# Substitutions in a minibinder against a DJ-1/PfpI domain-containing protein

The target is a DJ-1/PfpI domain-containing protein from *Bacillus cereus*.

Target sequence: MSKIVVIITNMFEDSEYSKPVNAFKKAGHKIIRVGLKEGEVVKGKKKGTPVKIDKAVTDVSVEDFDALLIPGGYSPDKLRANEDAVKFTKEFAESGKPIFSICHGPQLLITADVLKGRKITGWKSIIQI

Starting binder: QLDTRLYKAKDKNGRVVMPMIFKDAPESLRKLVLLEMLDDEYASIEEIPDDEDDEDYGVYDFN

Predicted complex (target, then binder):
């Protein structure tokens, strides 16, 4: 049993949260939602899927988790403006633990500067920004 | 496993609709997530070749 951290805020793509979270839960993993403020309910951009934040990013350590999920949508763009979210993401990537970055999720990884020396993919519109 | 795997999801017409980056993830976890992502919207998912350069997306050496 592993603890999967989902780093997430408002305007995430509903299915890019729901589908991988459901897959992890079916496999017996635990999901911890980490965002900007503990207890905040953030909403998906397409269907308004509510997600309650379990812990603020300032209140967790990489040691608490086994893997990181970054759903896409506009959530990664909002997260990369937050210094604590970027710091947590950078530390997570440096630990060598698995990261699953979906759609626009790479915006956060790029800002955290953790892809150096690796081949990456992404939409040209977000990579060039 | 210390690798970065690059995937593209295609719609039913074969158009690429979503690129993805899985960093340092073991094969069993990658397959778990990729299988669940398949549906009407994402009809197939395949790994992206290292030299692919499409008009809308591509593979980049990040330095």
């Amino acid at each position: 049993m592993s603890k999967i951290v989902v780093i997430i805020t408002n305007m995430f793509e509903d299915s890019e949260y729901s589908k991988p979270v459901n897959a992890f839960k079916k496999a017996g993993h635990k999901i911890i939602r980490v965002g900007l403020k503990e207890g905040e309910v953030v909403k998906g951009k397409k269907k308004g899927t509510p997600v309650k934040i379990d812990k603020a990013v300032t209140d967790v350590s990489v040691e608490d988790f086994d893997a990181l999920l970054i759903p896409g949508g506009y959530s990664p763009d909002k997260l990369r403006a937050n210094e604590d979210a970027v710091k947590f993401t950078k530390e997570f990537a440096e630990s060598g633990k698995p990261i699953f970055s979906i759609c626009h999720g790479p915006q956060l990884l790029i800002t955290a500067d953790v892809l150096k020396g690796r081949k990456i993919t992404g939409w040209k519109s977000i990579i060039q920004i | 496993q210390l690798d970065t795997r690059l995937y593209k999801a295609k719609d039913k017409n074969g158009r690429v609709v979503m690129p993805m980056i899985f960093k340092d993830a073991p094969e069993s976890l990658r397959k778990l997530v990729l299988l669940e992502m398949l549906d009407d919207e994402y009809a197939s998912i395949e790994e992206i070749p290292d030299d692919e350069d499409d008009e809308d997306y591509g593979v980049y050496d990040f330095n």

All structures and binding outcomes here are predictions, and none has been measured.

## Trial 1: F22D and L32I

Once F22D and L32I are in the sequence, predicted affinity is far lower than for the starting binder, which remains the template (the best design so far). Binder Phe22 rests on target Phe100, and binder Leu32 on target Ala23, Phe24 and Ala27. The variant cannot be placed reliably. Putting a charge against an aromatic ring is plausibly costly, but neither substitution is tested alone.

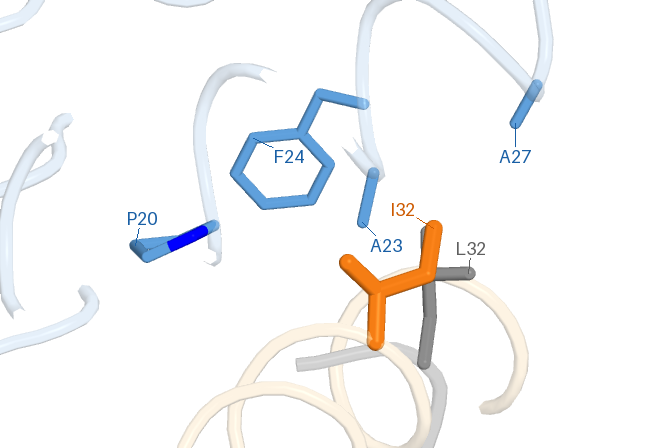
L32I near target Pro20, Ala23, Phe24 and Ala27, with the old side chain gray, the new one orange and target residues blue. In every panel, a dashed line is a polar contact in that particular model; some don't hold up in repeat predictions, and the text doesn't count them.

## Trial 2: N63E

Engagement of the target by the N63E variant is predicted to persist unchanged. The binder's last residue only grazes target Lys116, whether amide or acid, so the added charge finds no firm partner. The template keeps Asn63.

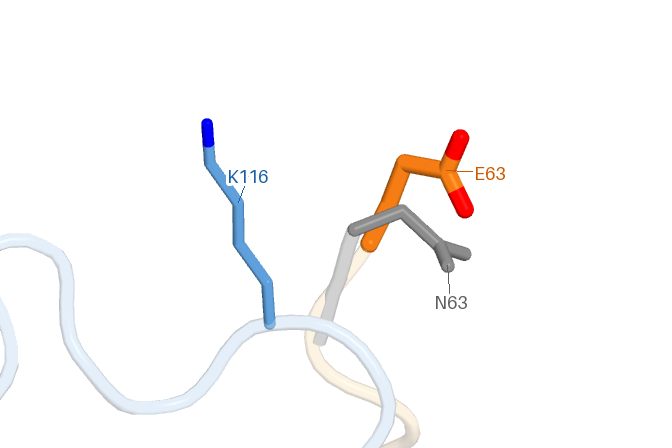
N63E beside target Lys116.

## Trial 3: L38I

L38I in the binder leaves modelled binding as it is. Neither isomer makes lasting contact with the target from this loop, which probably explains the tolerance. Leu38 stays.

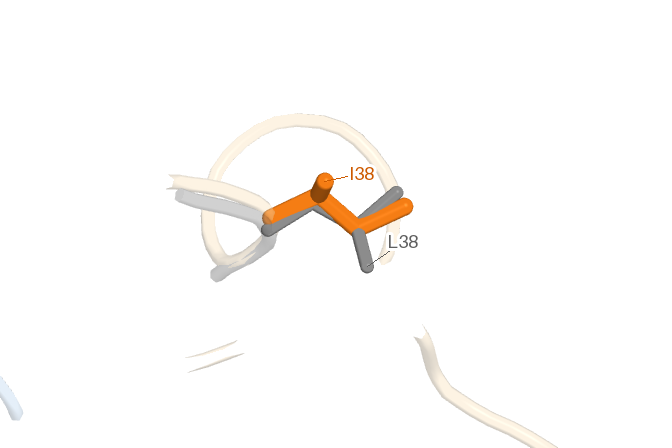
L38I, with no target residue near enough to draw.

## Trial 4: V33A

With V33A in place, computed affinity is far lower, and the substitution is dropped. Val33, in the binder's helix, sits against target Phe24 and Phe100. No dependable complex emerges with alanine, whose missing methyl groups probably leave this aromatic patch underfilled.

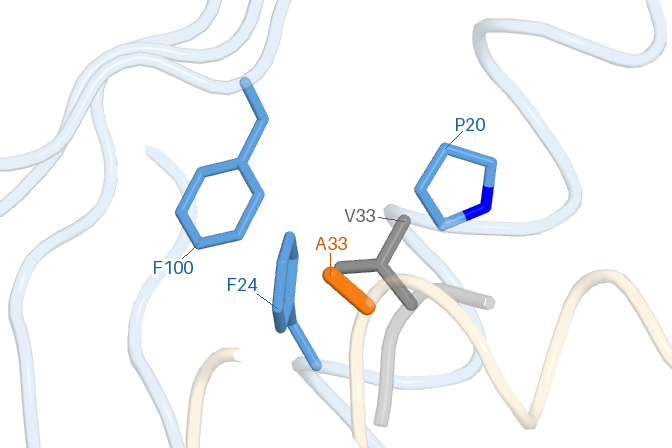
V33A facing target Pro20, Phe24 and Phe100.

## Trial 5: V33T and Y42F

Predicted engagement wanes with V33T and Y42F, so the template stands. Threonine keeps valine's shape but would bring a hydroxyl to target Phe24 and Phe100. Binder Tyr42, which only brushes target Ser15 and Glu16, loses its own hydroxyl. Polarity at position 33 is a reasonable suspect, although the paired substitutions and an uncertain binding geometry leave the cause open.

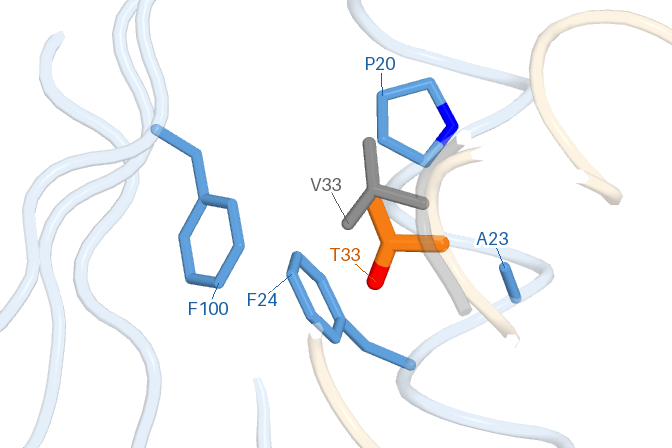
V33T among target Pro20, Ala23, Phe24 and Phe100.

## Trial 6: F22L and Y60F

F22L and Y60F in the binder weaken predicted binding, and neither is kept. The first removes the ring lying on target Phe100. The second takes the hydroxyl from a strand residue that pairs with the backbone of target Ile120 and touches target Ile127. Without a trustworthy model of the complex, the cost cannot be traced to either.

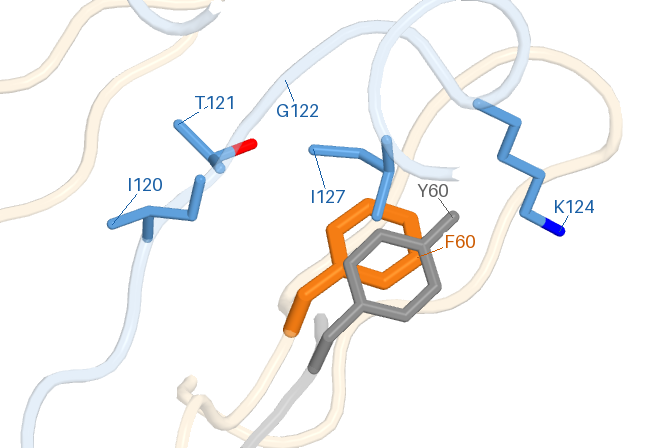
Y60F near target Ile120, Lys124 and Ile127.

## Trial 7: L32T

Once L32T is in the sequence, affinity is expected to be about the same. Threonine gives up leucine's packing against target Ala23 and Phe24 and merely skims Ala27, while binder Glu36 loses its packing against target Lys19. These helix contacts appear dispensable. The template retains Leu32.

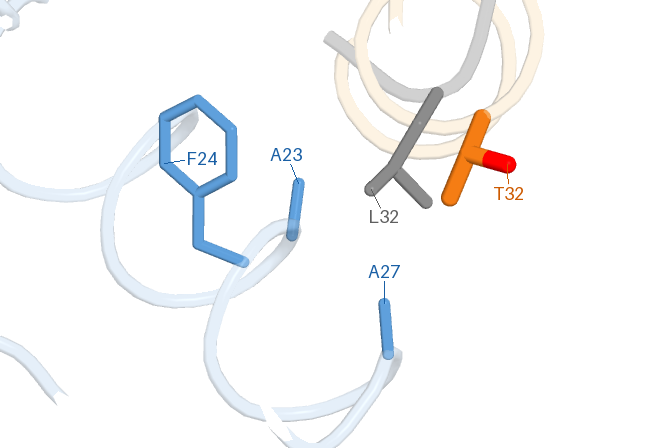
L32T opposite target Ala23, Phe24 and Ala27.

## Trial 8: L2P

Modelled engagement by the L2P variant holds steady. Near the binder's N-terminus, proline settles against target Arg118, which leucine scarcely reaches. The closer contact brings no evident benefit, and Leu2 stays.

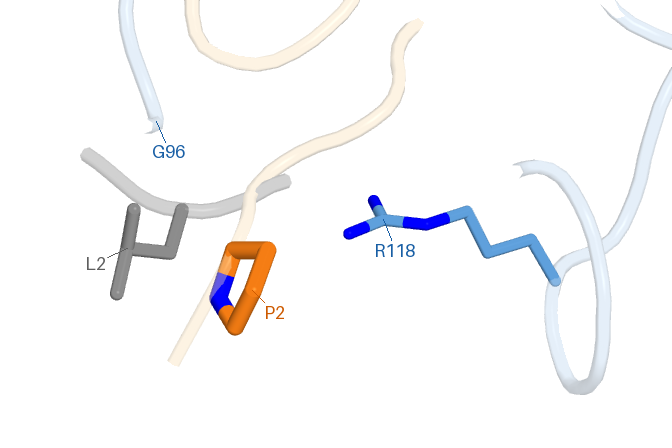
L2P near target Gly96 and Arg118.

## Trial 9: M37F

M37F in the binder strengthens predicted binding and enters the template. Methionine at this helix position contacts target Lys19 and Pro20. Phenylalanine keeps both and also reaches target Glu16 and Ile102, suggesting that its broad ring better fills the space between the target's helix and strand. Binder Tyr42 also gains a hydrogen bond to target Ser15 and packing against Lys19.

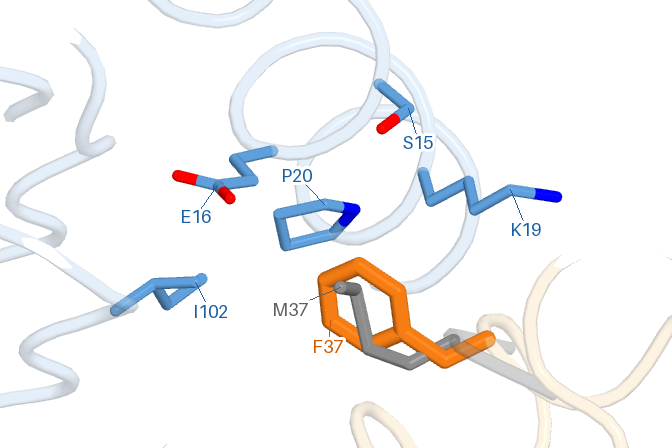
M37F among target Ser15, Glu16, Lys19, Pro20 and Ile102.

## Trial 10: P19L

With P19L added to the new template, predicted affinity is lower. Binder Pro19 forms a backbone hydrogen bond with target Cys103 and lies against Gly122 and Trp123. Leucine instead meets target Phe100, while binder Met18 takes over the backbone bond and leaves target Glu16 and Ile102. The strand seems to slip out of register, so proline may help align it. Pro19 is retained.

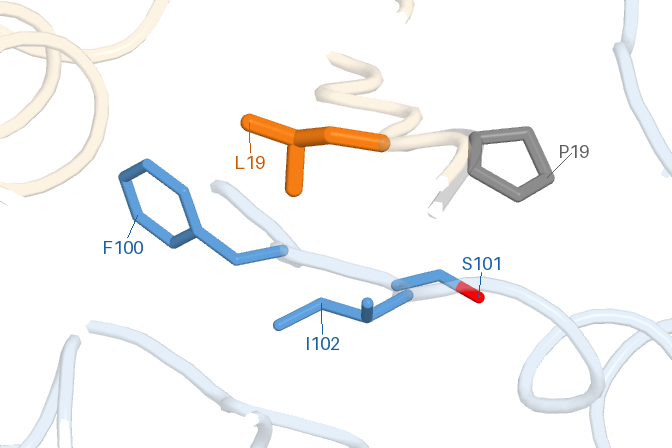
P19L near target Phe100, Ser101 and Ile102, with the old binder overlaid on the new pose.

## Trial 11: I21T and K23L

Predicted engagement intensifies greatly with I21T and K23L, and both are carried forward. These strand positions keep their backbone bonds to target Ser101 and Ile99, respectively. Binder Thr21 loses isoleucine's packing against target Pro106 and Thr121, but still touches Ile120 and adds a hydrogen bond to the Thr121 backbone.

Binder Leu23 gives up lysine's hydrogen bond to the backbone of target Ala93, but lies against target Ile99 and Arg118 without placing a positive charge beside the arginine. Relieved repulsion and the new hydrogen bond may both contribute, in unknown shares.

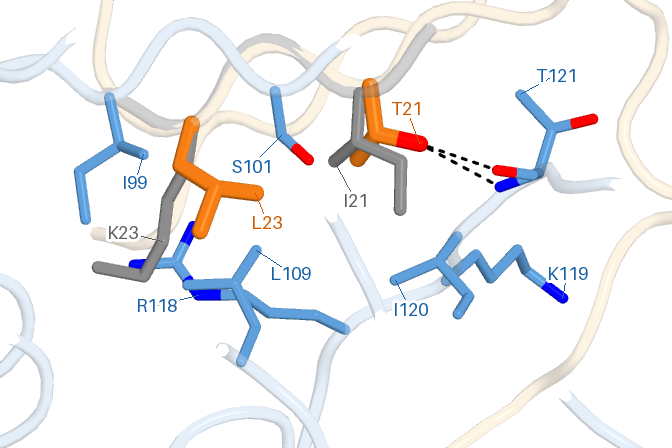
I21T and K23L alongside target Ile99, Ser101, Arg118, Ile120 and Thr121.

## Trial 12: L2P

L2P in the updated binder leaves computed binding much as it is, and is set aside. Here leucine contacts target Gly117 and Arg118, whereas proline only grazes Arg118. Together with trial 8, this suggests that packing at position 2 matters little.

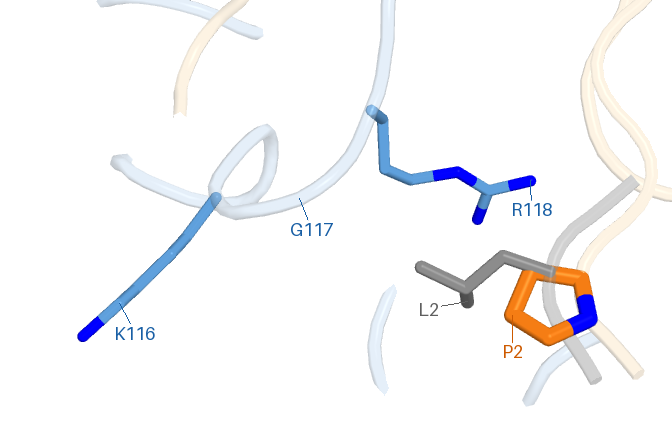
L2P beside target Lys116, Gly117 and Arg118.

## Trial 13: R30L and Y60H

Once R30L and Y60H are in the sequence, expected affinity is lower, and neither is adopted. Binder position 30 hardly meets target Phe100 before or after, and His60 preserves tyrosine's backbone bond to target Ile120 and contact with Ile127. The binder's helix shifts its packing: Leu32 leaves target Ala23 and Phe24, while Leu29 gains target Phe24. These changes do not clearly explain the loss.

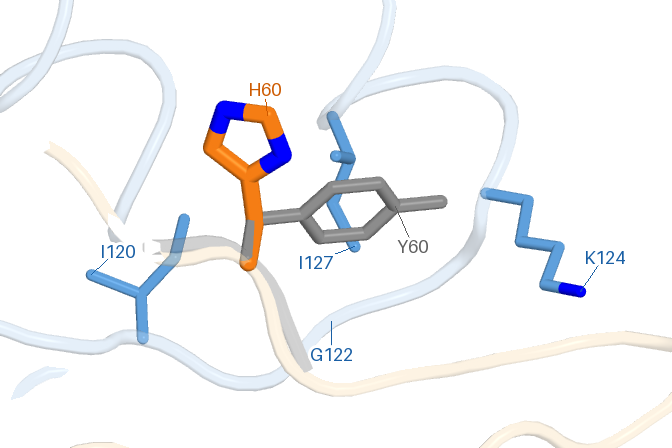
Y60H near target Ile120, Gly122, Lys124 and Ile127.

## Trial 14: F62Y

Engagement by the F62Y variant is predicted to stay level. Tyrosine loses contact with target Ile110 but keeps Leu115, Ile120 and the backbone bonds to Gly117 and Arg118. The site apparently accommodates either ring, and the template keeps Phe62.

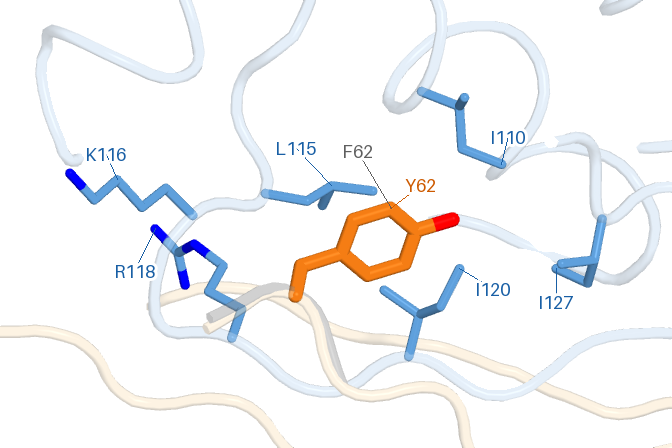
F62Y among target Ile110, Leu115, Arg118 and Ile120.

## Trial 15: D61Y

D61Y in the binder strengthens modelled binding and joins the template. Both residues lie against target Lys119, although the aspartate's salt bridge in the starting complex is already absent from the template. An aromatic ring may cover the lysine's hydrocarbon stem better. Binder Thr4 also gains packing against that lysine as binder Asp50 loses it, so the explanation is tentative.

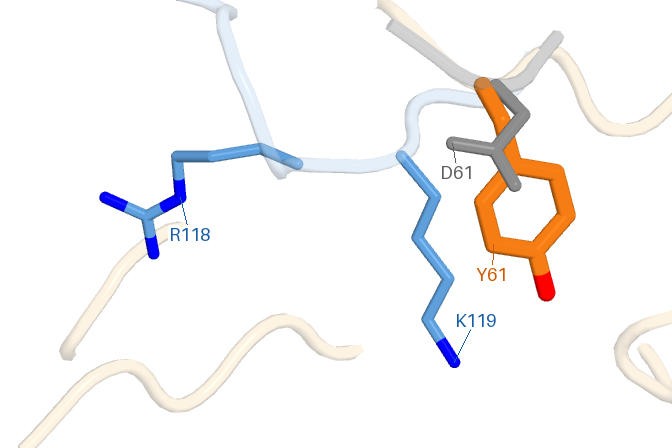
D61Y beside target Arg118 and Lys119.

## Trial 16: M20V and L29I

With M20V and L29I in place, predicted affinity is about the same, and the template stands. The shorter valine loses target Ile102 and only skims Ser101 and Thr121. In the binder's helix, Ile29 keeps target Phe100 and trades His29 for Phe24. The effects may be small or may cancel.

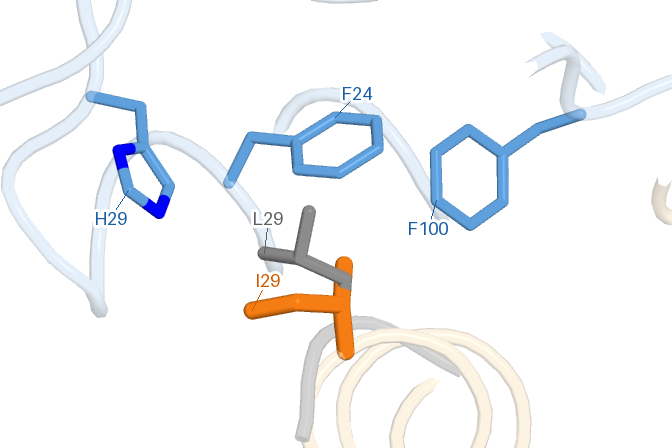
L29I facing target Phe24, His29 and Phe100.

## Trial 17: V59I

Computed engagement by the V59I variant is essentially unchanged, so Val59 stays. Either side chain rests on target Lys119, and the extra carbon finds no new partner. Elsewhere, binder Phe22 gains target Ile102, while binder Asp53 loses its salt bridge to target Lys124.

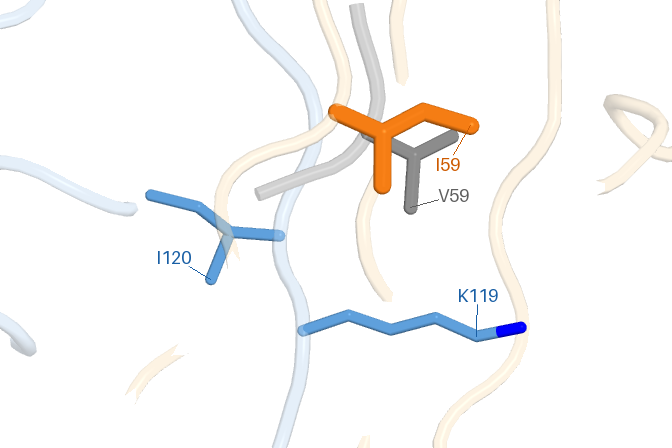
V59I beside target Lys119 and Ile120.

## The resulting design

The best design carries I21T, K23L, M37F and D61Y, and is predicted to bind far better than the starting binder.

Final sequence: QLDTRLYKAKDKNGRVVMPMTFLDAPESLRKLVLLEFLDDEYASIEEIPDDEDDEDYGVYYFN

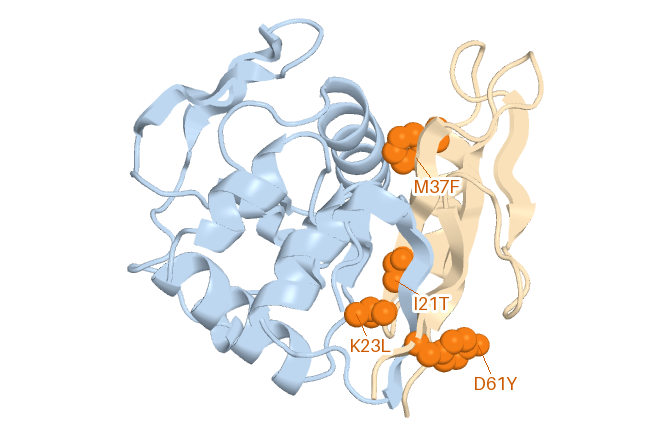
The final complex, with the target pale blue, the binder pale orange and the side chains from I21T, K23L, M37F and D61Y as orange spheres.

## What this target wants from a binder

The predictions favor two binder strands paired with the target's backbone. One carries Pro19, Thr21 and Leu23 along target Cys103, Ser101 and Ile99, combining a small hydrogen-bonding side chain at 21 with an uncharged one at 23, a pair tested only together. The other carries aromatic rings: Tyr60 by target Ile127, Tyr61 over target Lys119, and phenylalanine or tyrosine at 62 against target Leu115 and Ile120.

They also favor nonpolar cover for target Pro20, Phe24, Phe100 and Ile102, supplied by binder Phe22, Val33 and Phe37. Binder positions 2, 32, 38, 59 and 63 tolerate the single substitutions tried.

The predictions disfavor leucine at 19 and alanine at 33. On the less direct evidence of paired substitutions, they also argue against polarity at 33, replacing Phe22 or Tyr60, and placing a positive charge beside target Arg118.